# Reading an antibody interface one variant at a time

The target is UPF0235 protein D5R98_06635 from Desulfonatronovibrio; the sequence shown may be only one of its domains.

Target sequence: MDFLEKIDDSTWRVRILVQPGAKNSEIQGIQENRLKVRIQARPVEGKANKDLCSFLAQAIGIRKSQLQLEKGLTSRQKSILISGVSEDLRKIFIKKYNHFN

Starting design, an antibody Fv with VH and VL chains: VH: DVQLQESGPSLVKPSQTLSLTCSVTGDSVLYRDWSWIRKFPGNRLEYMGYVEYDGDTYYNPSLKSRISITRDTSKNQYYLDLNSVTTEDTATYYCANGLDFYWGQGTLVTVSA VL: DIVLTQSPATLSVTPGNSVSLSCRASQSVRKNLHWYQQKSHESPRLLIKFASSLHSGIPSRFSGSGSGTDFTLSINSVETEDFGMYFCQQMEKDPLTFGGGTKLEIK

Predicted complex (target, then binder):
């Protein structure tokens, strides 16, 4: 029930809880075994999904195309596949979380 | 799993618009980036462009605004339009899923008078 | 544009021997380098993703290595079905580009 699952040596699945309509996009921490992410976009017409993927790509230092929404097209509970990250993605997310705490 | 199938004319006259359809099954065009790639005689591959899951597009500058990639989410299809074709556009055209790396079988399009 | 230079252009090999194919990028692509196989009259088939990750369903005799600008595809004990074209592709920077290919043929 971890928020992060390694699929193969360069592919990860991240489980996310999205809070749309925030003042600033940020990783808030872990809640209910999901990475809680605040996104500026309103939850209208898929804009939150676009902002989420763009924000995470920037935070990880990868291209947006390396993120694929797997589940939760219209849900705040989402599953995203992240490809091409052989580094320990957990450490990357913890660093970003600690930066905001 | 994911299957992609190209369809459209196999012969197009110079100066016309080449229009191709990619039909996608086993996945939704709303979730991924979807690409058009062509292979010229002599085995040279060119990445033509892609449409992102949110509808934004990227086009290879080499195509000089002749290219348009669109999609119809209700039909789970995406399309290539290439304007003002010449014989140099003769190639096998592939649709592809850019991240899962699945390709269609390809369709040969000949541009000839 | 990032240029990918593949060498050799043609590689003749007797089945059972092992080979290595080279792809060199004109600037760093980190690990965003993929390898494809294309046999005559078939579509390209992904072999290795992100420099070294074996794609699902690909035989383990295929392997990839490298990062940055220098990449290698290795085939241990080449089999008769392995003959064909091999392409590298970078997905680091738009426009996305392919190498010119290496033809693997029977000796």
């Amino acid at each position: 029930m971890d928020f992060l699952e390694k699929i193969d040596d360069s592919t990860w699945r991240v489980r996310i809880l999205v809070q749309p309509g925030a003042k600033n996009s940020e990783i808030q921490g872990i809640q209910e075994n999901r990475l809680k992410v605040r996104i500026q976009a309103r939850p209208v017409e898929g804009k939150a999904n676009k902002d989420l993927c763009s924000f995470l790509a920037q935070a990880i230092g990868i291209r947006k195309s390396q993120l694929q929404l797997e589940k939760g097209l219209t849900s705040r509970q989402k599953s995203i596949l992240i490809s091409g990250v052989s580094e320990d993605l957990r450490k990357i997310f913890i660093k970003k979380y600690n930066h905001f705490n | 799993d994911v299957q992609l199938q190209e369809s459209g004319p196999s012969l197009v006259k110079p100066s016309q618009t080449l229009s191709l359809t990619c039909s996608v099954t086993g996945d939704s065009v709303l979730y991924r980036d979807w690409s058009w790639i062509r292979k010229f005689p002599g085995n040279r591959l060119e990445y033509m462009g892609y449409v992102e899951y949110d509808g934004d597009t990227y086009y290879n500058p080499s195509l000089k605004s002749r290219i348009s990639i669109t999609r119809d989410t209700s039909k789970n299809q995406y399309y290539l339009d290439l304007n003002s074709v010449t014989t140099e556009d003769t190639a096998t055209y592939y649709c592809a899923n850019g991240l899962d790396f699945y390709w269609g079988q390809g369709t040969l399009v000949t541009v000839s008078a | 544009d990032i240029v990918l230079t593949q060498s050799p252009a043609t590689l003749s090999v007797t089945p059972g021997n092992s080979v290595s194919l080279s792809c060199r990028a004109s600037q760093s692509v980190r690990k965003n380098l993929h390898w494809y196989q294309q046999k005559s009259h078939e579509s390209p088939r992904l072999l290795i993703k992100f420099a070294s990750s074996l794609h699902s369903g690909i035989p383990s005799r295929f392997s990839g290595s490298g990062s940055g600008t220098d990449f290698t595809l290795s085939i241990n004990s080449v089999e008769t079905e392995d003959f064909g074209m091999y392409f590298c592709q970078q997905m680091e920077k738009d426009p996305l580009t392919f190498g010119g290919g290496t033809k693997l043929e029977i000796k």

Every structure and every effect on binding described here is a computed, presumably reasonable guess from a structure prediction model, and nothing was measured.

## 1. VL arginine 30 to asparagine, VL lysine 49 to phenylalanine

The first variant carried both changes and was predicted to bind much more weakly than the starting design, which therefore stayed as the reference. Residues are numbered sequentially along each chain. In the reference, the side chain of VL Arg30 hydrogen-bonded to the backbone of the target's Gly61, and VL Lys49 formed a salt bridge with the target's Asp8. The model could not place the variant with confidence, so its new contacts are unknown. One likely factor is charge: phenylalanine cannot pair with Asp8 as lysine did.

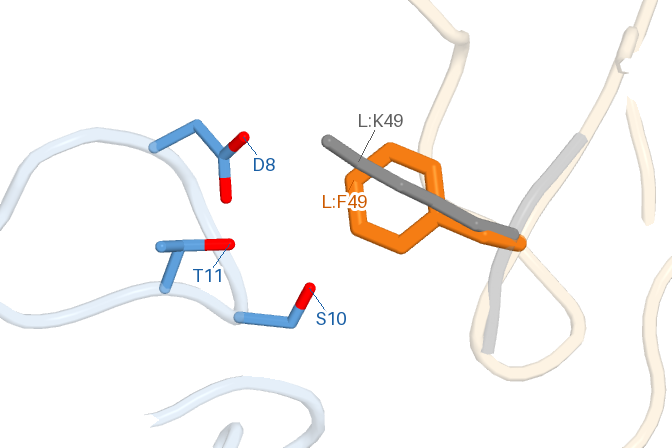
VL lysine 49 to phenylalanine near the target's Asp8, Ser10 and Thr11, laid onto the earlier design's pose, with the old side chain gray, the new one orange and the target blue. The close-ups each come from a single predicted structure, whose polar contacts are dashed; the discussion ignores those that don't recur across predictions.

## 2. VL phenylalanine 50 to isoleucine, VL aspartate 94 to proline

With these two changes, the variant came out far behind the reference in the prediction, and the reference was kept. VL Phe50 had rested against the target's Gln66, Ser83 and Gly84, while VL Asp94 had made a salt bridge with the target's Arg63. No trustworthy placement emerged for the variant. Proline has no charge to offer Arg63, which may account for part of the drop, but the loss of the aromatic ring at position 50 could matter as well.

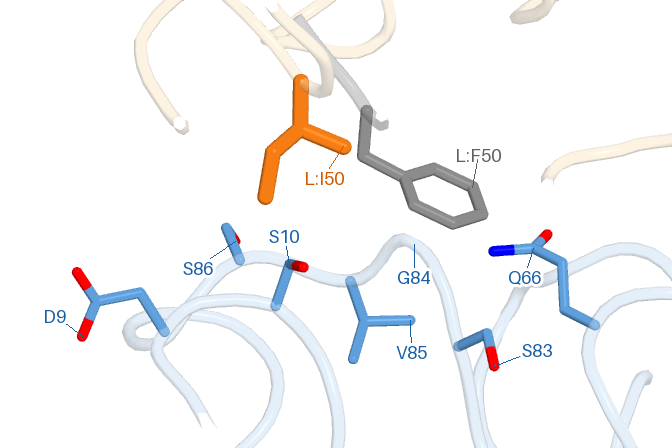
VL phenylalanine 50 to isoleucine, with the target's Gln66, Ser83 and Gly84 among the residues drawn.

## 3. VH aspartate 56 to phenylalanine, VL serine 53 to asparagine

Predicted affinity fell sharply when these changes were made together, so the reference did not move. VH Asp56 had formed a salt bridge with the target's Lys50; VL Ser53 had hydrogen-bonded to the target's Asp9 and Ser10. Again the variant's pose was too uncertain to read. Replacing a negative charge with a greasy ring opposite a lysine is a plausible cause, though the asparagine cannot be cleared.

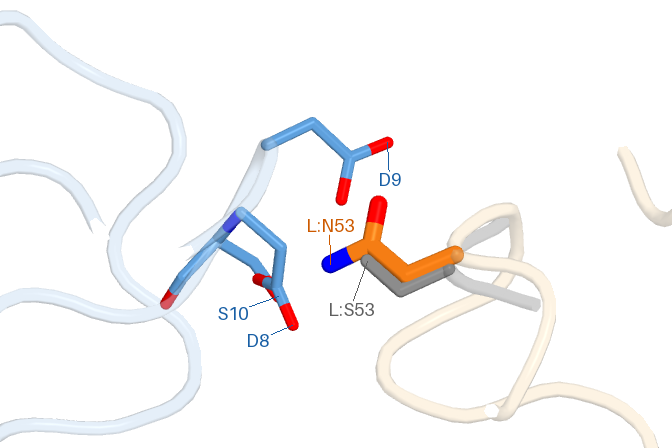
VL serine 53 to asparagine beside the target's Asp8, Asp9 and Ser10, laid onto the earlier design's pose.

## 4. VH arginine 32 to threonine, VH leucine 99 to glutamine

This pair of changes gave a variant predicted to bind much more weakly, and the reference stood. VH Arg32 had both lain against the target's Gln68 and hydrogen-bonded to it. VH Leu99 had touched the target's Ser65, Gln66 and Gln68. What replaced those contacts is unclear, because the model was unsure where the variant sat. Threonine is much shorter than arginine and may not reach Gln68.

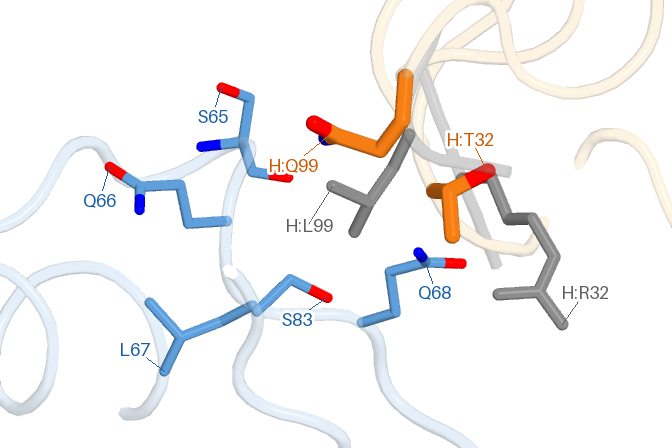
VH arginine 32 to threonine and VH leucine 99 to glutamine near the target's Ser65, Gln66 and Gln68, laid onto the earlier design's pose.

## 5. VH tyrosine 31 to glutamate, VL serine 53 to threonine

Far behind the reference in the prediction: that was the result of these two changes, and neither was carried forward. VH Tyr31 had sat against two target leucines, Leu69 and Leu73, while VL Ser53 held its hydrogen bonds to the target's Asp9 and Ser10. The variant had no dependable pose. Glutamate puts a charge where an aromatic ring had met greasy side chains, a probable mismatch.

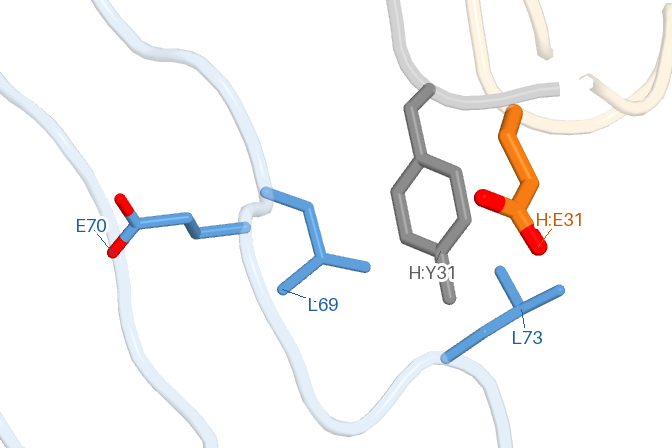
VH tyrosine 31 to glutamate near the target's Leu69, Glu70 and Leu73.

## 6. VH leucine 30 to phenylalanine, VH aspartate 54 to asparagine

For this variant, with both changes in VH, predicted affinity decreased by a wide margin and the reference remained. VH Leu30 had rested on the target's Leu73. VH Asp54 had lain along the target's Lys50 and formed a salt bridge with it. The model offered no firm view of the new contacts. Asparagine is close to aspartate in size but lacks its negative charge, which may have weakened the hold on Lys50.

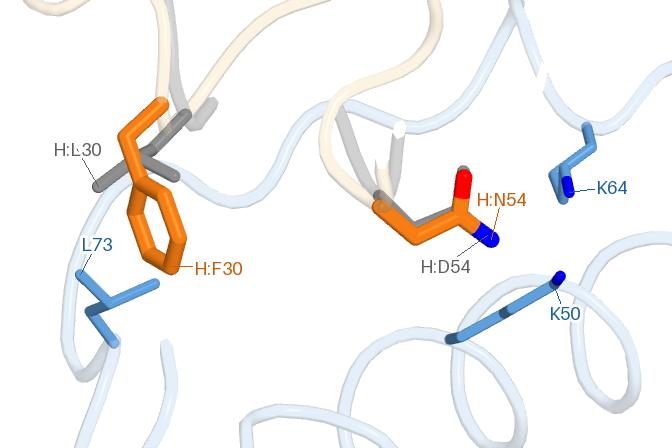
VH leucine 30 to phenylalanine and VH aspartate 54 to asparagine near the target's Lys50, Lys64 and Leu73, laid onto the earlier design's pose.

## 7. VH tyrosine 53 to asparagine, VL serine 53 to phenylalanine

The variant with these changes was predicted to bind far more weakly, leaving the reference in place. VH Tyr53 had been in contact with the target's Cys53, and VL Ser53 had hydrogen-bonded to the target's Asp9 and Ser10. Its pose, too, was unreliable. A phenylalanine side chain cannot make hydrogen bonds like those of serine, a possible reason for the fall; the lost tyrosine is another suspect.

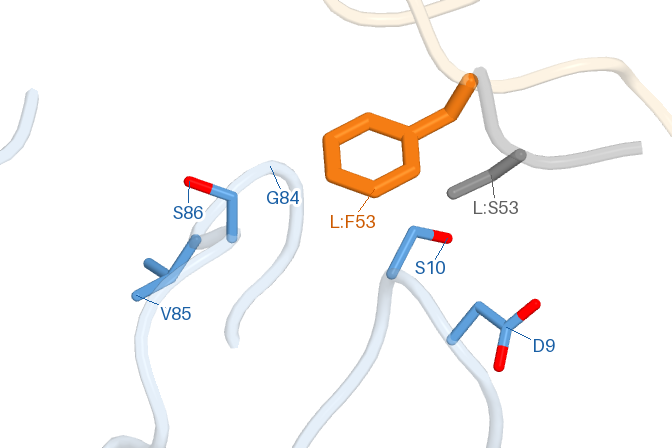
VL serine 53 to phenylalanine, with the target's Asp9, Ser10 and Gly84 among the residues drawn.

## 8. VL serine 53 to threonine, VL methionine 91 to leucine

Together these changes produced a variant predicted to bind more tightly, and it became the new reference. VL Thr53 kept the hydrogen bond to the target's Ser10 but not the one to Asp9. At position 91 the VL backbone still hydrogen-bonded to the target's Arg63, so that contact did not depend on the side chain. VH Leu99 lost its touch on the target's Gln68. Threonine keeps serine's hydroxyl, which may be why it was accepted here, but the contacts do not explain the gain.

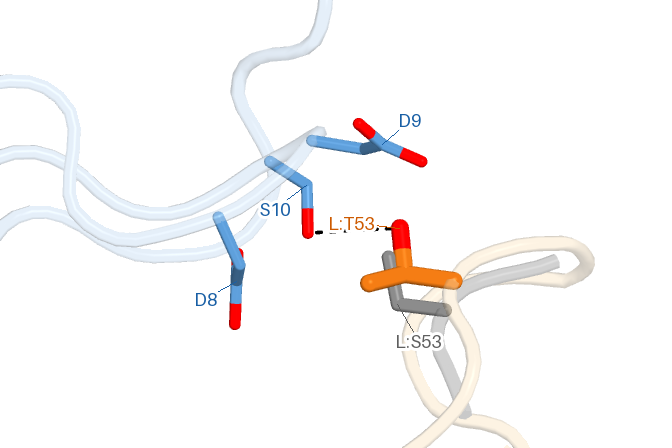
VL serine 53 to threonine beside the target's Asp8, Asp9 and Ser10.

## 9. VH leucine 30 to lysine, VL lysine 31 to asparagine

Predicted affinity hardly changed with this pair, and the reference was retained. VH Lys30 still lay against the target's Leu73, as leucine had. VL Lys31 had made no steady contact, whereas the side chain of VL Asn31 hydrogen-bonded to the backbone of the target's Gly84. VH Tyr53 also picked up contacts with the target's Asn49 and Lys50. Why these additions brought no predicted benefit is not evident from the contacts.

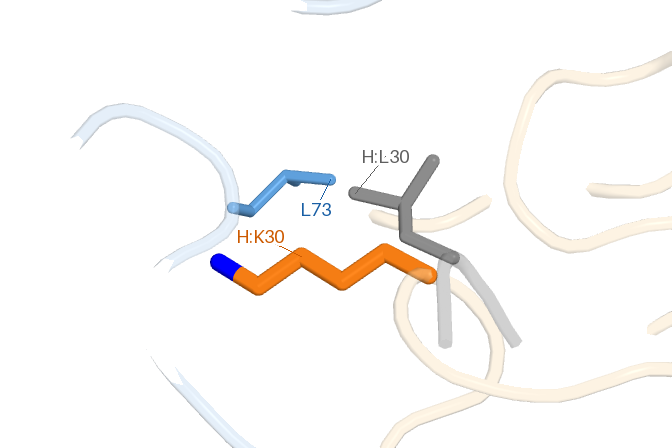
VH leucine 30 to lysine beside the target's Leu73.

## 10. VH tyrosine 31 to arginine, VH arginine 32 to serine

Making these neighboring changes left the variant far behind in the prediction, with the reference unchanged. In that reference, VH Tyr31 touched the target's Leu69, Glu70 and Leu73 and hydrogen-bonded to the backbone of Leu73. VH Arg32 lay against the target's Gln68 and hydrogen-bonded to the backbone of Leu69. The variant could not be placed confidently. As with glutamate earlier, arginine brings a charge and no aromatic ring to position 31, a likely handicap beside leucines.

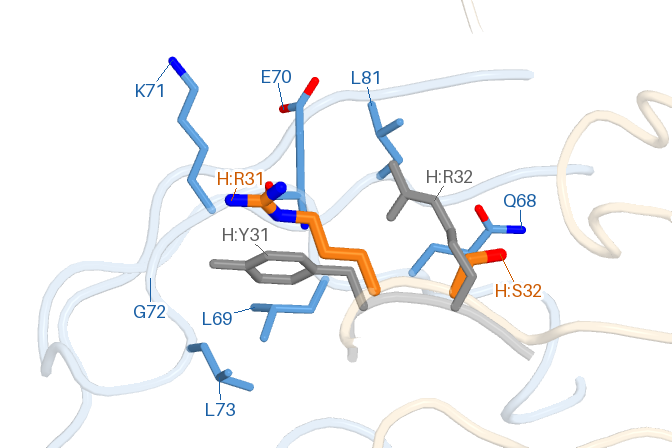
VH tyrosine 31 to arginine and VH arginine 32 to serine, with the target's Gln68, Leu69 and Leu73 among the residues drawn, laid onto the earlier design's pose.

## 11. VH tyrosine 31 to serine, VH glycine 98 to aspartate

The variant bearing these changes was predicted to bind much more weakly, so nothing was carried forward. VH Tyr31 had the same contacts with the target's Leu69, Glu70 and Leu73 as before, while VH Gly98 only grazed the target's Gln68. No clear pose came back. Serine is small and has no ring to cover the leucines, which would fit the drop, although the new aspartate may have contributed.

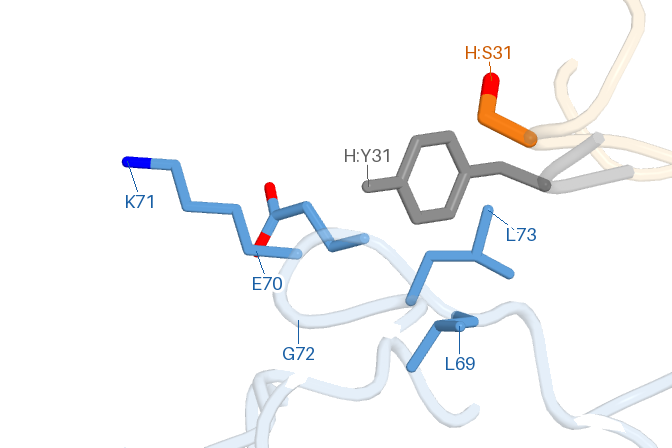
VH tyrosine 31 to serine, with the target's Leu69, Glu70 and Leu73 among the residues drawn, laid onto the earlier design's pose.

## 12. VH tyrosine 53 to phenylalanine, VL arginine 30 to glutamine

Predicted affinity dropped steeply with these two changes, and the reference held. VH Tyr53 had rested on the target's Lys50, and the side chain of VL Arg30 had hydrogen-bonded to the backbone of the target's Gly61. The variant's placement was too doubtful to interpret. Phenylalanine keeps the ring but loses the hydroxyl, and glutamine loses arginine's charge; the result does not show which mattered.

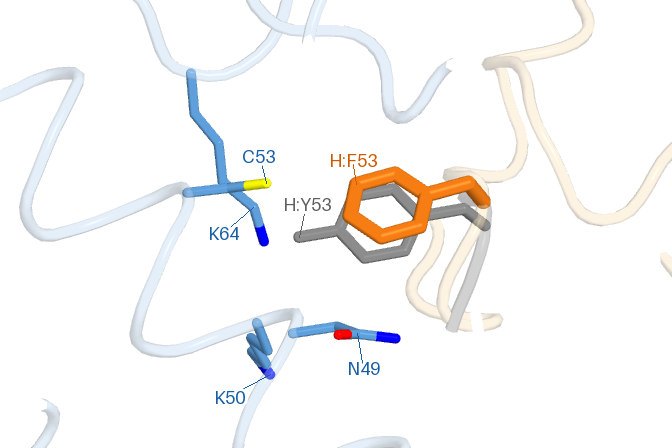
VH tyrosine 53 to phenylalanine near the target's Asn49, Lys50, Cys53 and Lys64.

## 13. VL asparagine 32 to leucine, VL histidine 55 to phenylalanine

This variant came out ahead in the prediction and took over as the reference. VL Asn32 had scarcely met the target's Gln66, whereas VL Leu32 lay firmly against it. Position 55 had no steady target contact before or after. VL Phe50 gained the target's Ser10, but VH Leu99 lost Ser65 and Gln66, and VL Arg30 lost its hydrogen bond to Gly61. The greasier leucine may favor the fuller contact with Gln66, though the role of Phe55 is unknown.

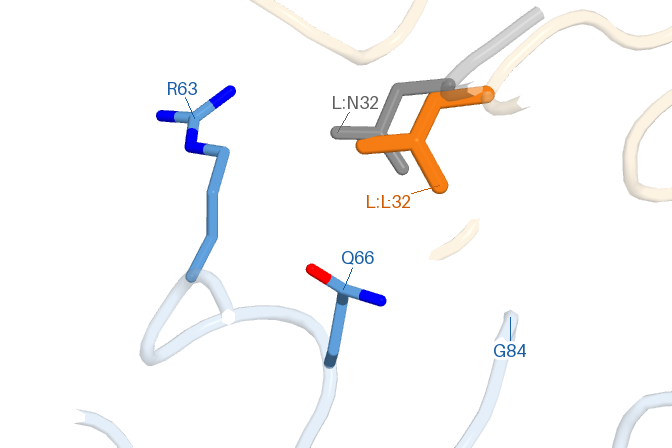
VL asparagine 32 to leucine near the target's Arg63, Gln66 and Gly84.

## 14. VH aspartate 54 to alanine, VL leucine 91 to aspartate

With both changes in place, the variant was predicted to bind far more weakly, and the reference was kept. Here the contacts could be read, yet they looked favorable: VH Ala54 still touched the target's Lys50, and VL Asp91 kept the backbone hydrogen bond to the target's Arg63 while adding a salt bridge. The listed contacts therefore do not explain the fall. Losing a negative charge near Lys50 is one possibility.

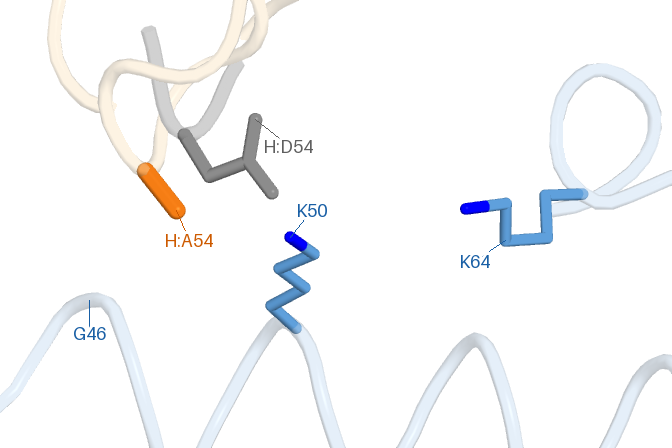
VH aspartate 54 to alanine near the target's Gly46, Lys50 and Lys64.

## 15. VH tyrosine 53 to tryptophan, VH aspartate 100 to glycine

Predicted affinity rose with these changes, and the variant became the reference. VH Tyr53 had touched the target's Lys50 and Cys53; VH Trp53 lay against Asn49 and Lys50 instead. VH position 100 made no steady target contact either way. VL Arg30 regained its hydrogen bond to the backbone of Gly61, while VH Tyr31 lost Leu69 and Glu70 but kept Leu73. Tryptophan's larger aromatic surface may suit this patch, but the glycine could also have helped.

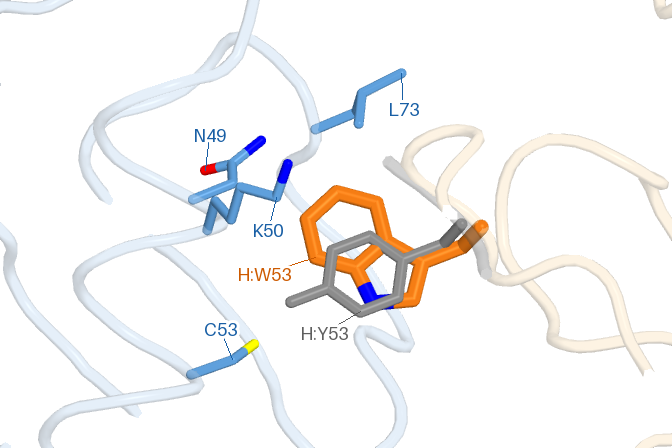
VH tyrosine 53 to tryptophan near the target's Asn49, Lys50, Cys53 and Leu73.

## The final design

This last variant was the best overall, and it was predicted to bind much more tightly than the starting design. Its modelled interface is moderately confident.

Final design, VH and VL: VH: DVQLQESGPSLVKPSQTLSLTCSVTGDSVLYRDWSWIRKFPGNRLEYMGYVEWDGDTYYNPSLKSRISITRDTSKNQYYLDLNSVTTEDTATYYCANGLGFYWGQGTLVTVSA VL: DIVLTQSPATLSVTPGNSVSLSCRASQSVRKLLHWYQQKSHESPRLLIKFASTLFSGIPSRFSGSGSGTDFTLSINSVETEDFGMYFCQQLEKDPLTFGGGTKLEIK

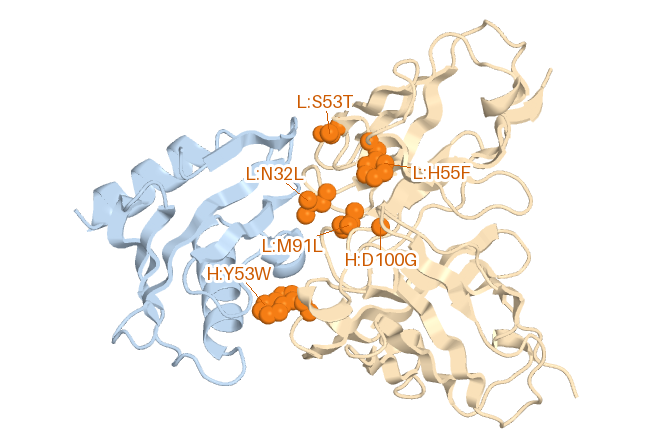
The whole final complex, with the target pale blue, the binder pale orange and the side chains that differ from the start shown as orange spheres.

## What this target wants from a binder

The predictions favor matching charge with charge. Negative side chains at VH 54 and 56 suit the target's Lys50, and VL Asp94 suits Arg63. VL Lys49 does the same for Asp8. Every variant that removed one of these charges fell, though always alongside another change. VH Glu52, paired with the target's Lys64, was never tested.

Aromatic side chains are favored at VH 31, beside Leu73, and at VL 50. Glutamate, arginine and serine all came with large drops at VH 31. At VH 53, tryptophan appeared in a better variant, while asparagine and phenylalanine appeared in much weaker ones. VH Arg32 is best kept, since both shorter replacements accompanied losses.

In VL, threonine at 53 and leucine at 32 and 91 look suitable. VL Arg30 is less certain: both replacements coincided with drops, yet one better variant lost its hydrogen bond. VH 30 seems more tolerant, as lysine there left the prediction about level.

What to avoid is stripping charge from the salt bridges or placing charge among the leucines. Nor should added contacts be taken as proof of a gain: one variant gained a salt bridge and still fell far behind. Because changes came in pairs, these remain leanings, best tested one change at a time.